# Shaping an antibody Fv against YqfC

The binder covers a stretch of β-strands and neighbouring loops on the sporulation protein YqfC from Alicyclobacillus. This surface mixes nonpolar side chains and accessible backbone with charged residues.

Target sequence: MSSWKQRLSQATTDWLGLPPDALLNVARVTCLDGRKVIVENATELVRVAENLIEIELPSQRLMIEGRDFVVTMVMRREIHVEGEVHKLTYQPVGGQAK

Starting antibody Fv: VH: QVQLQQSAAELARPGASVKMSCKASGYIFSYSIIHWVKQRPGQGLEWIGYINLFRDSIEYNQNFKDKTTLTADKSSSTAYMQLNSLTSEDSAVYYCARRNLLIGLDYWGQGTLVTVSA VL: DIVLTQSPASLAVSLGQRATISCRASESVNYNGYDDLNWFQQTPGQPPKLLIYGATELLSGVPARFSGSGSGTDFSLNIHPMEEDDTAMYFCQQENENSVTFGGGTKLEIK

Predicted structure:
């Protein structure tokens, strides 16, 4: 009883005890009904087109494909995109020619 | 590659105005924020303000609100700062810097020296 | 506005030793768990160079001998081991909503 309950309690406590700033370099992507994408902890807006939004994240690149895209918010650590979302793809950063 | 290229040094008389430029390349200027910073010789850094090109909004340090005017031309990816009613206190290097969304002021221009002399 | 007080104003450190620069904020710069405190290096005739953001996060390409620590109102920049290329001015900087302030600077040089 004590062993497995202790391990479960410790794991849960450790995760829940982490301050929000411990997730500073972890991006969060929220897609609402295929019509809005909220990207938290984005580093840079790389490309904006009617059918493609490209966003730099701390360790990856996010590609949002679809149509009728409008960037509706660009602020500290957060980007909002509205439009018809068809595909979200994560790509590793690097390998592009300078 | 992100670059901010600032206009050449300015020599001006007291009471005049100067307008300097900061041309951005290597990233999307129209969705970004450009900050301006003053540094007098041998002195620290003073924040002047920023222009948010996505929201078309401007924020000034109160100490610079009556001294400076920030503008931009999105079609040429160029931010501008005008200094009005120049005095010897305005002799300084003026930097532009872009705001990375997460990191902060990660790329700076080379600076524009303004010298105000009679 | 938040006032950032750096100390010391000037510091001389022998090669290979540790340099510690302090930055104190007049009120907390912690916002929802994020310490919005950055460190810059500036050599003469050059623009400032960002070293550390979020109090502790080292930018890519900055040597590992640089580190940041602290939270809330008290922050430190640490350089160990001290090298000749580290002779420069160092500034802390905070960004709180729509306000930016810089510390007064610390001149660091080789003893």
């Amino acid at each position: 009883m004590s062993s497995w309950k202790q391990r479960l309690s410790q794991a849960t406590t450790d995760w829940l005890g982490l301050p929000p700033d411990a997730l500073l370099n972890v991006a969060r992507v929220t897609c609402l009904d295929g019509r809005k994408v909220i990207v938290e902890n984005a580093t840079e807006l790389v490309r904006v087109a009617e059918n493609l939004i490209e966003i730099e994240l701390p360790s990856q690149r996010l590609m949002i494909e679809g149509r009728d895209f409008v960037v509706t918010m660009v602020m500290r650590r957060e980007i909002h995109v509205e439009g018809e979302v068809h595909k979200l793809t994560y790509q590793p950063v690097g390998g592009q020619a300078k | 590659q992100v670059q901010l290229q600032q206009s050449a040094a300015e020599l001006a008389r007291p009471g005049a105005s100067v307008k300097m430029s900061c041309k951005a390349s290597g990233y999307i200027f129209s969705y970004s924020i450009i900050h301006w910073v003053k540094q007098r010789p041998g002195q620290g850094l003073e924040w002047i303000g920023y222009i948010n090109l996505f929201r078309d909004s401007i924020e000034y340090n109160q100490n610079f609100k009556d001294k400076t005017t920030l503008t931009a031309d999105k079609s040429s990816s160029t931010a501008y700062m005008q200094l009005n009613s120049l005095t010897s206190e305005d002799s300084a290097v003026y930097y532009c810097a872009r705001r990375n969304l997460l990191i902060g002021l990660d790329y700076w221009g080379q600076g524009t020296l303004v010298t105000v002399s009679a | 506005d938040i006032v950032l007080t750096q100390s010391p104003a000037s510091l001389a450190v022998s090669l290979g030793q540790r340099a510690t620069i302090s930055c104190r904020a007049s009120e907390s710069v912690n916002y929802n768990g994020y310490d919005d405190l950055n460190w810059f290096q500036q050599t003469p005739g050059q623009p400032p160079k960002l070293l550390i953001y979020g109090a502790t996060e080292l930018l890519s390409g900055v040597p590992a001998r640089f580190s940041g620590s602290g939270s809330g109102t008290d922050f430190s920049l640490n350089i160990h081991p001290m090298e000749e290329d580290d002779t420069a001015m160092y500034f802390c900087q905070q960004e709180n909503e729509n306000s930016v302030t810089f510390g007064g600077g610390t001149k660091l040089e080789i003893k």

Numbering runs sequentially along each chain, without a standard antibody scheme. At the start, heavy-chain I28, Y31 and F54 lie against the target's strands at L45–V48 and V71–V74. CDR-H3 sits by target A42–E44, V74, R77 and I79, while the light chain meets target L24, N25, R76 and R77.

All structures and outcomes here are computed, with a model's view of the interface, rather than an experiment, deciding each result. Each candidate is compared with its parent, the best design so far.

## 1. What comes of light-chain N to D at position 32 and Y to F at position 34?

The candidate comes out about level with the parent, which stays. Both edits are in CDR-L1. Position 32 has no lasting contact either way, and F34 rests on target L24 and R77 just as the tyrosine does, suggesting that the ring matters more than its hydroxyl.

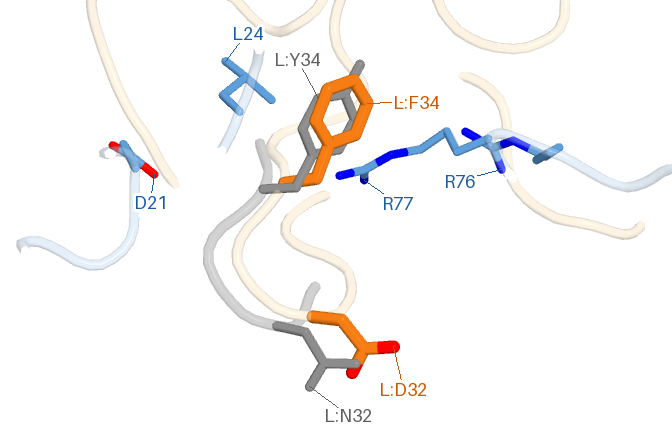
Light-chain Y to F at position 34 and N to D at position 32 with target D21, L24, R76 and R77, showing old side chains in gray, new ones in orange and target residues in blue. Dashes in these pictures mark polar contacts in a single prediction; some don't hold up in repeat predictions, and the text doesn't count them.

## 2. What about heavy-chain N to D at position 100 and L to I at position 101, with light-chain G to R at position 33?

This candidate falls far behind in the prediction, and the model cannot place it reliably. In the parent's CDR-H3, N100 hydrogen-bonds to the backbone of target T43, and L101 nestles among target A42, T43, V74 and I79. Aspartate lacks asparagine's hydrogen-bond donor, and arginine adds positive charge to a loop near target arginines. Either could hurt, but neither is tested alone.

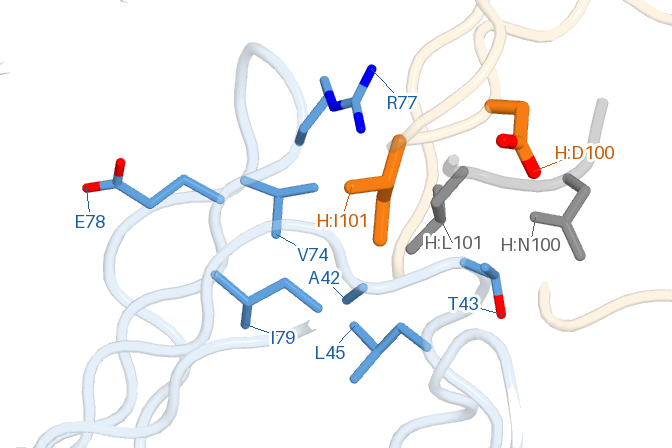
Heavy-chain L to I at position 101 and N to D at position 100, with target A42, T43, V74 and I79.

## 3. How do heavy-chain Y to F at position 31, F to N at position 54, R to G at position 99 and L to E at position 101 fare?

They come out far behind, with no dependable pose. In the parent, Y31 covers target L45, V48 and V71, and F54 in CDR-H2 covers target V71–V74. Losing R99 removes a positive charge near target R76, but putting polar groups in place of F54 and L101 plausibly costs much more.

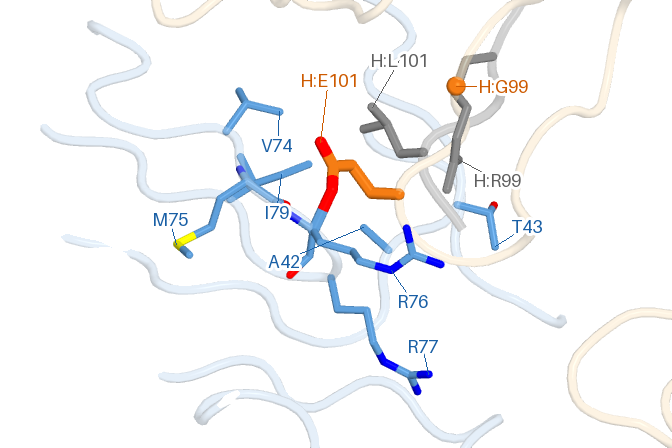
Heavy-chain L to E at position 101 and R to G at position 99, with target V74, R76, R77 and I79.

## 4. What follows from heavy-chain I to V at position 28, Y to V at position 31, L to W at position 101 and L to N at position 102?

The prediction puts this candidate far behind and leaves its placement uncertain. The valines offer less surface to the target's L45–V48 strand, while tryptophan may crowd the site that holds L101. The parent's L102, which leans on target T43 and R77, also changes, so the cause stays open.

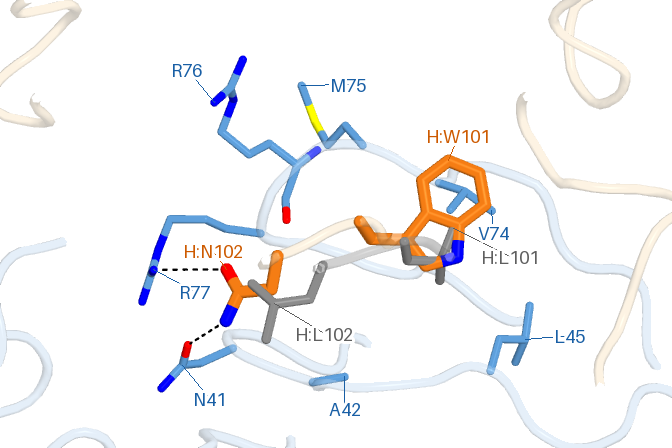
Heavy-chain L to W at position 101 and L to N at position 102, with target N41, A42, V74 and R77.

## 5. How does heavy-chain Y to H at position 27 do alongside F to Y at position 54 and L to Y at position 102?

The candidate comes out behind, without a trustworthy pose. The parent's Y27, in CDR-H1, only grazes target E44. A hydroxyl at position 54 might sit poorly against target V71–V74, but the three edits cannot be separated.

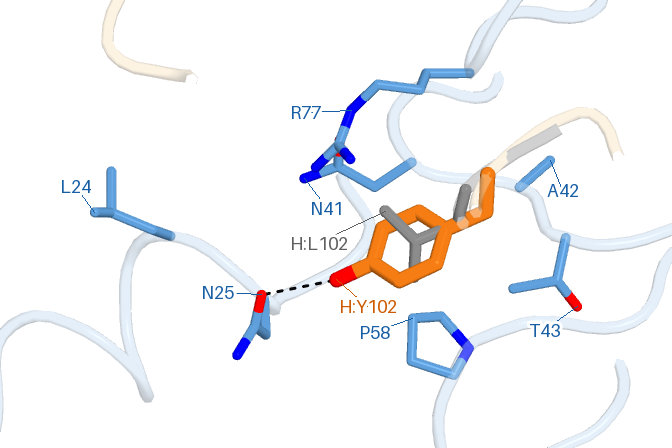
Heavy-chain L to Y at position 102, with target N25, N41, T43, P58 and R77.

## 6. What happens with heavy-chain F to L at position 54 and light-chain G to F at position 33, D to G at position 36 and E to N at position 95?

The parent stays ahead, and the candidate finds no settled position on the target. It gives up the flat ring over target V71–V74, the salt bridge from light-chain D36 to target R76, and another acid that brushes R76. Both lost packing and lost charge pairing could contribute.

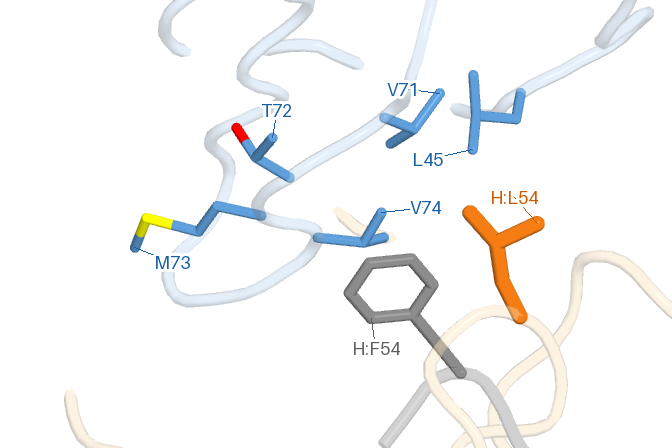
Heavy-chain F to L at position 54, with target L45 and V71–V74.

## 7. What results from heavy-chain I to K at position 103 with light-chain Y to D at position 31, N to D at position 32 and Y to F at position 34?

This candidate comes out far ahead in the prediction and becomes the parent. Light-chain Y31 had no stable contact, whereas D31 forms salt bridges with target R76 and R77. D32 meets target M1 and S2, including a backbone hydrogen bond to M1, and F34 keeps the tyrosine's contacts.

The edits at 32 and 34 made little difference in candidate 1, which points to D31 or heavy-chain K103. Charge pairing is the visible explanation, though K103, with no persistent target contact, could act indirectly.

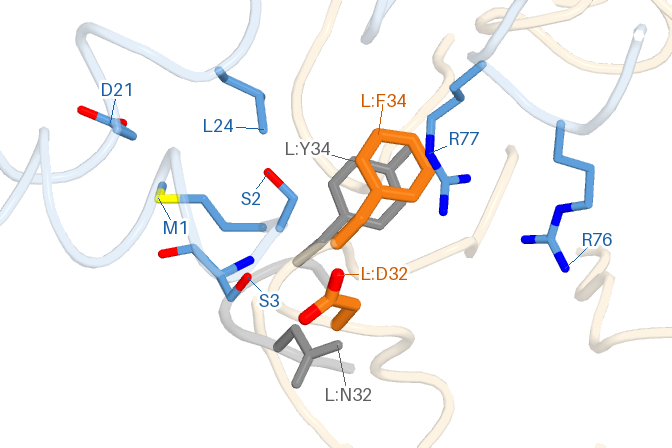
Light-chain Y to F at position 34 and N to D at position 32, with target M1, S2, L24 and R77.

## 8. What is the effect of heavy-chain I to L at position 28 and light-chain E to L at position 95?

The pair moves ahead in the prediction, and both edits are carried forward. Heavy-chain L28 lies on target L45, V46 and R47, as isoleucine does in the parent. Position 95, in CDR-L3, loses its faint touch on target R76. These contacts do not explain the gain.

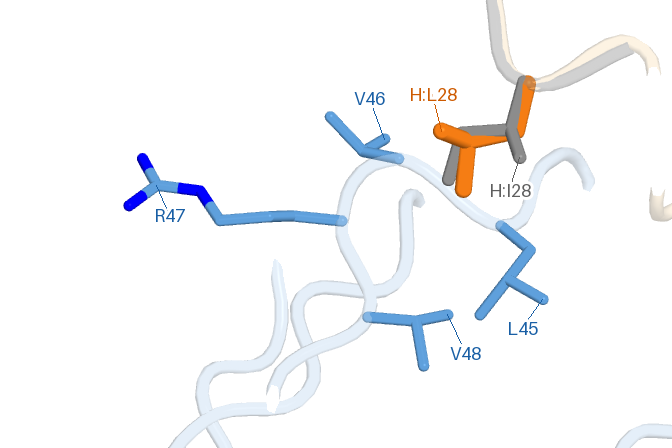
Heavy-chain I to L at position 28, with target L45–V48.

## 9. What about light-chain D to Y at position 31, D to N at position 32, F to Y at position 34 and L to E at position 95?

Restoring the starting light chain leaves the candidate behind. Y31 only skims target R77, and the salt bridges from D31 and D36 disappear. E95 hydrogen-bonds with target R76 through backbone and Y34 reaches target L24, apparently without compensating. Since heavy-chain L28 and K103 remain, the light-chain edits as a group evidently contribute.

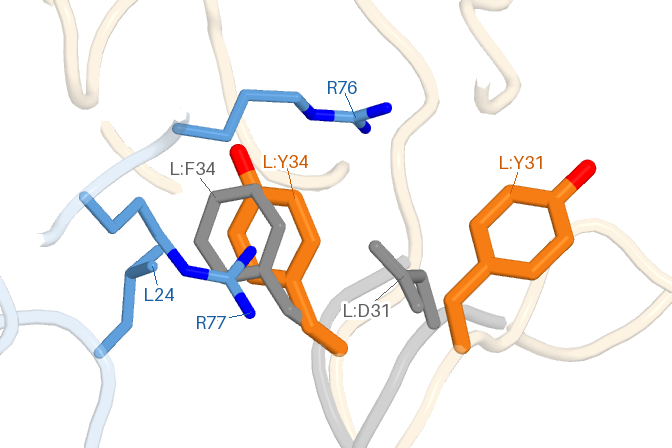
Light-chain F to Y at position 34 and D to Y at position 31, with target L24, R76 and R77.

## 10. How do heavy-chain Y to H at position 27 and L to Y at position 28 fare with light-chain G to Y at position 33?

They land far behind in the prediction, and no reliable complex emerges. Tyrosine may be too bulky where L28 lies along target L45–R47. Replacing the glycine might also disturb CDR-L1, even though it makes no regular contact itself.

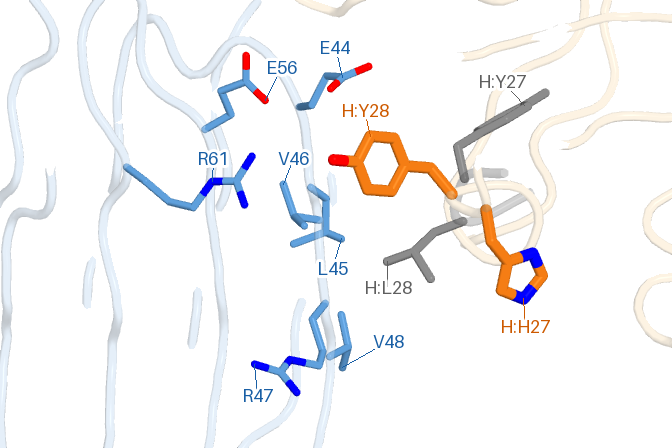
Heavy-chain L to Y at position 28 and Y to H at position 27, with target E44–V48.

## 11. What comes of heavy-chain L to I at position 101 and L to Y at position 102, plus light-chain N to G at position 30?

The result is about even, so the parent stays. I101 keeps target A42, T43 and I79 but trades V74 for M75. Y102 spreads onto target N41 and P58 and hydrogen-bonds to N25, while position 30 remains off the target. Elsewhere, light-chain Y53 loses its bond to target N25, and D31 its bridge to R77.

Gains and losses may cancel. The tolerance of I101 and Y102 here suggests that other edits drove the setbacks in candidates 2 and 5, although their parent differed.

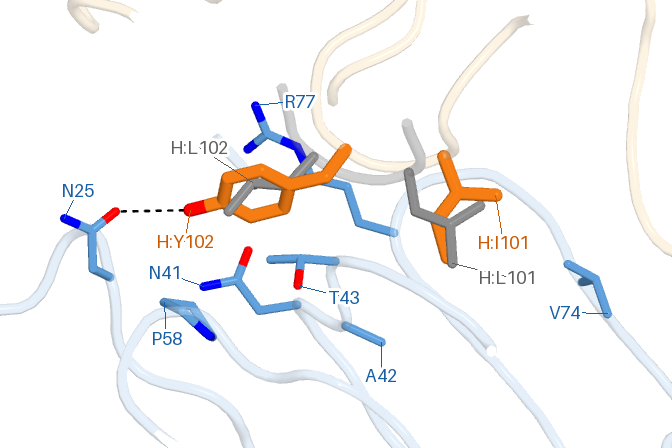
Heavy-chain L to I at position 101 and L to Y at position 102, with target N25, N41, P58, V74 and R77.

## 12. What do heavy-chain L to P at position 28, F to V at position 54 and R to I at position 98 do with light-chain L to R at position 95?

Together they come out behind. P28 touches target V48 instead of R47, the shorter V54 misses target V71, and I98 cannot keep arginine's salt bridge to target E44. Light-chain R95 brings a like charge against target R76, and heavy-chain N100 loses its bond to target T43. Any of these could account for the decline.

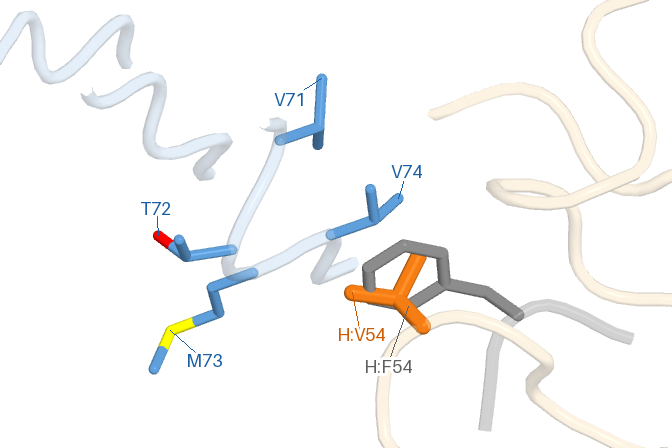
Heavy-chain F to V at position 54, with target V71–V74.

## 13. What happens with heavy-chain R to L at position 99 and light-chain D to W at position 32 and E to D at position 57?

The candidate roughly ties with the parent and is not kept. Heavy-chain L99 rests against target R76, which arginine hardly reached, and light-chain W32 picks up target M1 and Q6. The shorter D57, in CDR-L2, leaves target L24 and N25, as well as the like-charged D21. Light-chain D31 and D36 each lose a salt bridge, perhaps offsetting the new packing.

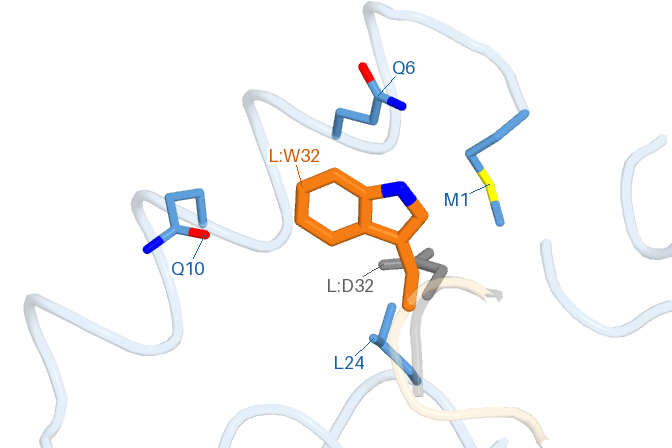
Light-chain D to W at position 32, with target M1, Q6, Q10 and L24 and the old binder overlaid on the new pose.

## 14. How does heavy-chain L to Y at position 101 fare with light-chain G to L at position 33?

The prediction places it behind the parent. Y101 still touches target V74 and I79, but shifts from A42 and T43 to E44 and L45 and loses the backbone hydrogen bonds to T43 and R77. Light-chain L33 gains contact with target K5 and Q6. The ring probably displaces CDR-H3, though the glycine edit may share the blame.

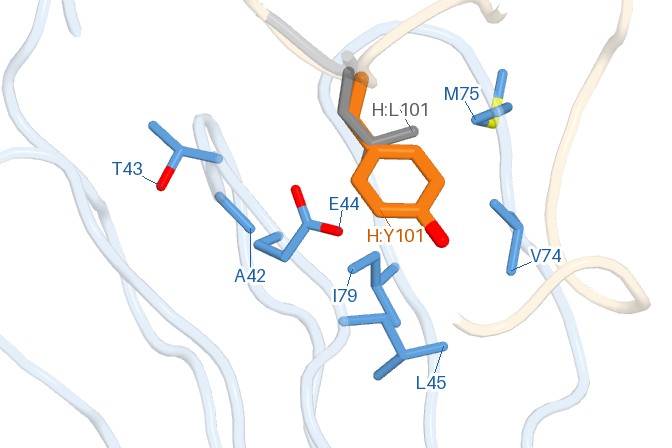
Heavy-chain L to Y at position 101, with target A42–L45, V74 and I79.

## 15. What follows from heavy-chain L to Q at position 102 with light-chain D to S at position 31 and E to Q at position 57?

This candidate comes out ahead in the prediction, and all three edits are kept. Q102 stays against target R77 and gains a hydrogen bond to N41. Light-chain S31 swaps the salt bridges for a hydrogen bond to target R76, so an acid there is not essential.

Light-chain Q57 removes a negative charge near target D21, although it only brushes L24 and N25, and light-chain Y53 loses its bond to N25. The new bond to N41 and reduced repulsion are plausible reasons for the gain, but neither is isolated.

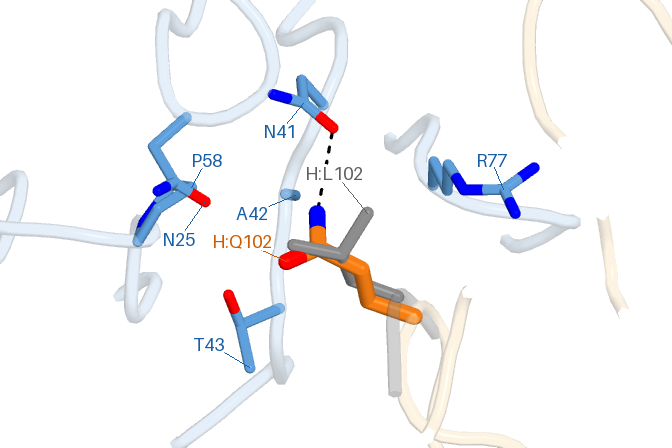
Heavy-chain L to Q at position 102, with target N41, T43, P58 and R77.

## What does this target want from a binder?

Candidate 15 is the best overall, far ahead of the start and with a confidently modelled interface. It carries heavy-chain L28, Q102 and K103 and light-chain S31, D32, F34, Q57 and L95.

Final design: VH: QVQLQQSAAELARPGASVKMSCKASGYLFSYSIIHWVKQRPGQGLEWIGYINLFRDSIEYNQNFKDKTTLTADKSSSTAYMQLNSLTSEDSAVYYCARRNLQKGLDYWGQGTLVTVSA VL: DIVLTQSPASLAVSLGQRATISCRASESVNSDGFDDLNWFQQTPGQPPKLLIYGATQLLSGVPARFSGSGSGTDFSLNIHPMEEDDTAMYFCQQLNENSVTFGGGTKLEIK

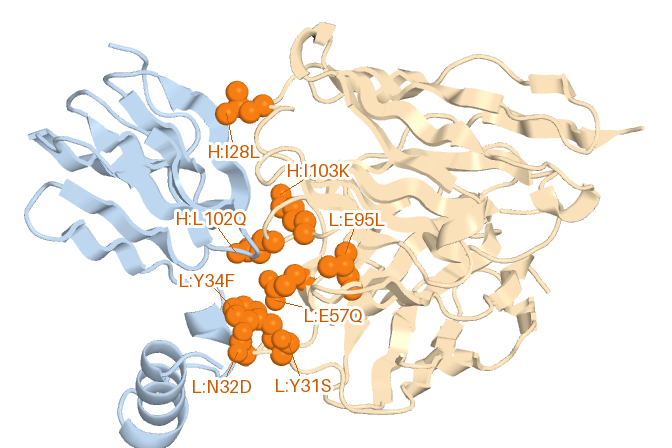
The final complex, with the target pale blue, the binder pale orange and side chains that differ from the start as orange spheres.

The predictions favor nonpolar cover for the target's strands: an aliphatic residue at heavy-chain 28 over target L45–V48, with aromatic heavy-chain Y31 and F54 extending across V71–V74. In CDR-H3, they favor leucine or isoleucine at 101 among target A42, T43 and I79, with R98 pairing with target E44 and N100 bonding to the T43 backbone. Position 102 is more permissive, and glutamine there can reach target N41.

Around target R76 and R77, the favored light chain offers acidic or small polar groups, with aspartate or serine at 31 and aspartate at 36, plus a ring at 34.

Edits to avoid include large rings or an acid at heavy-chain 101, replacements for heavy-chain Y31 or F54, bulk at light-chain G33 and added positive charge near target R76. Each appears only in candidates that fall behind in the prediction, though always alongside other edits.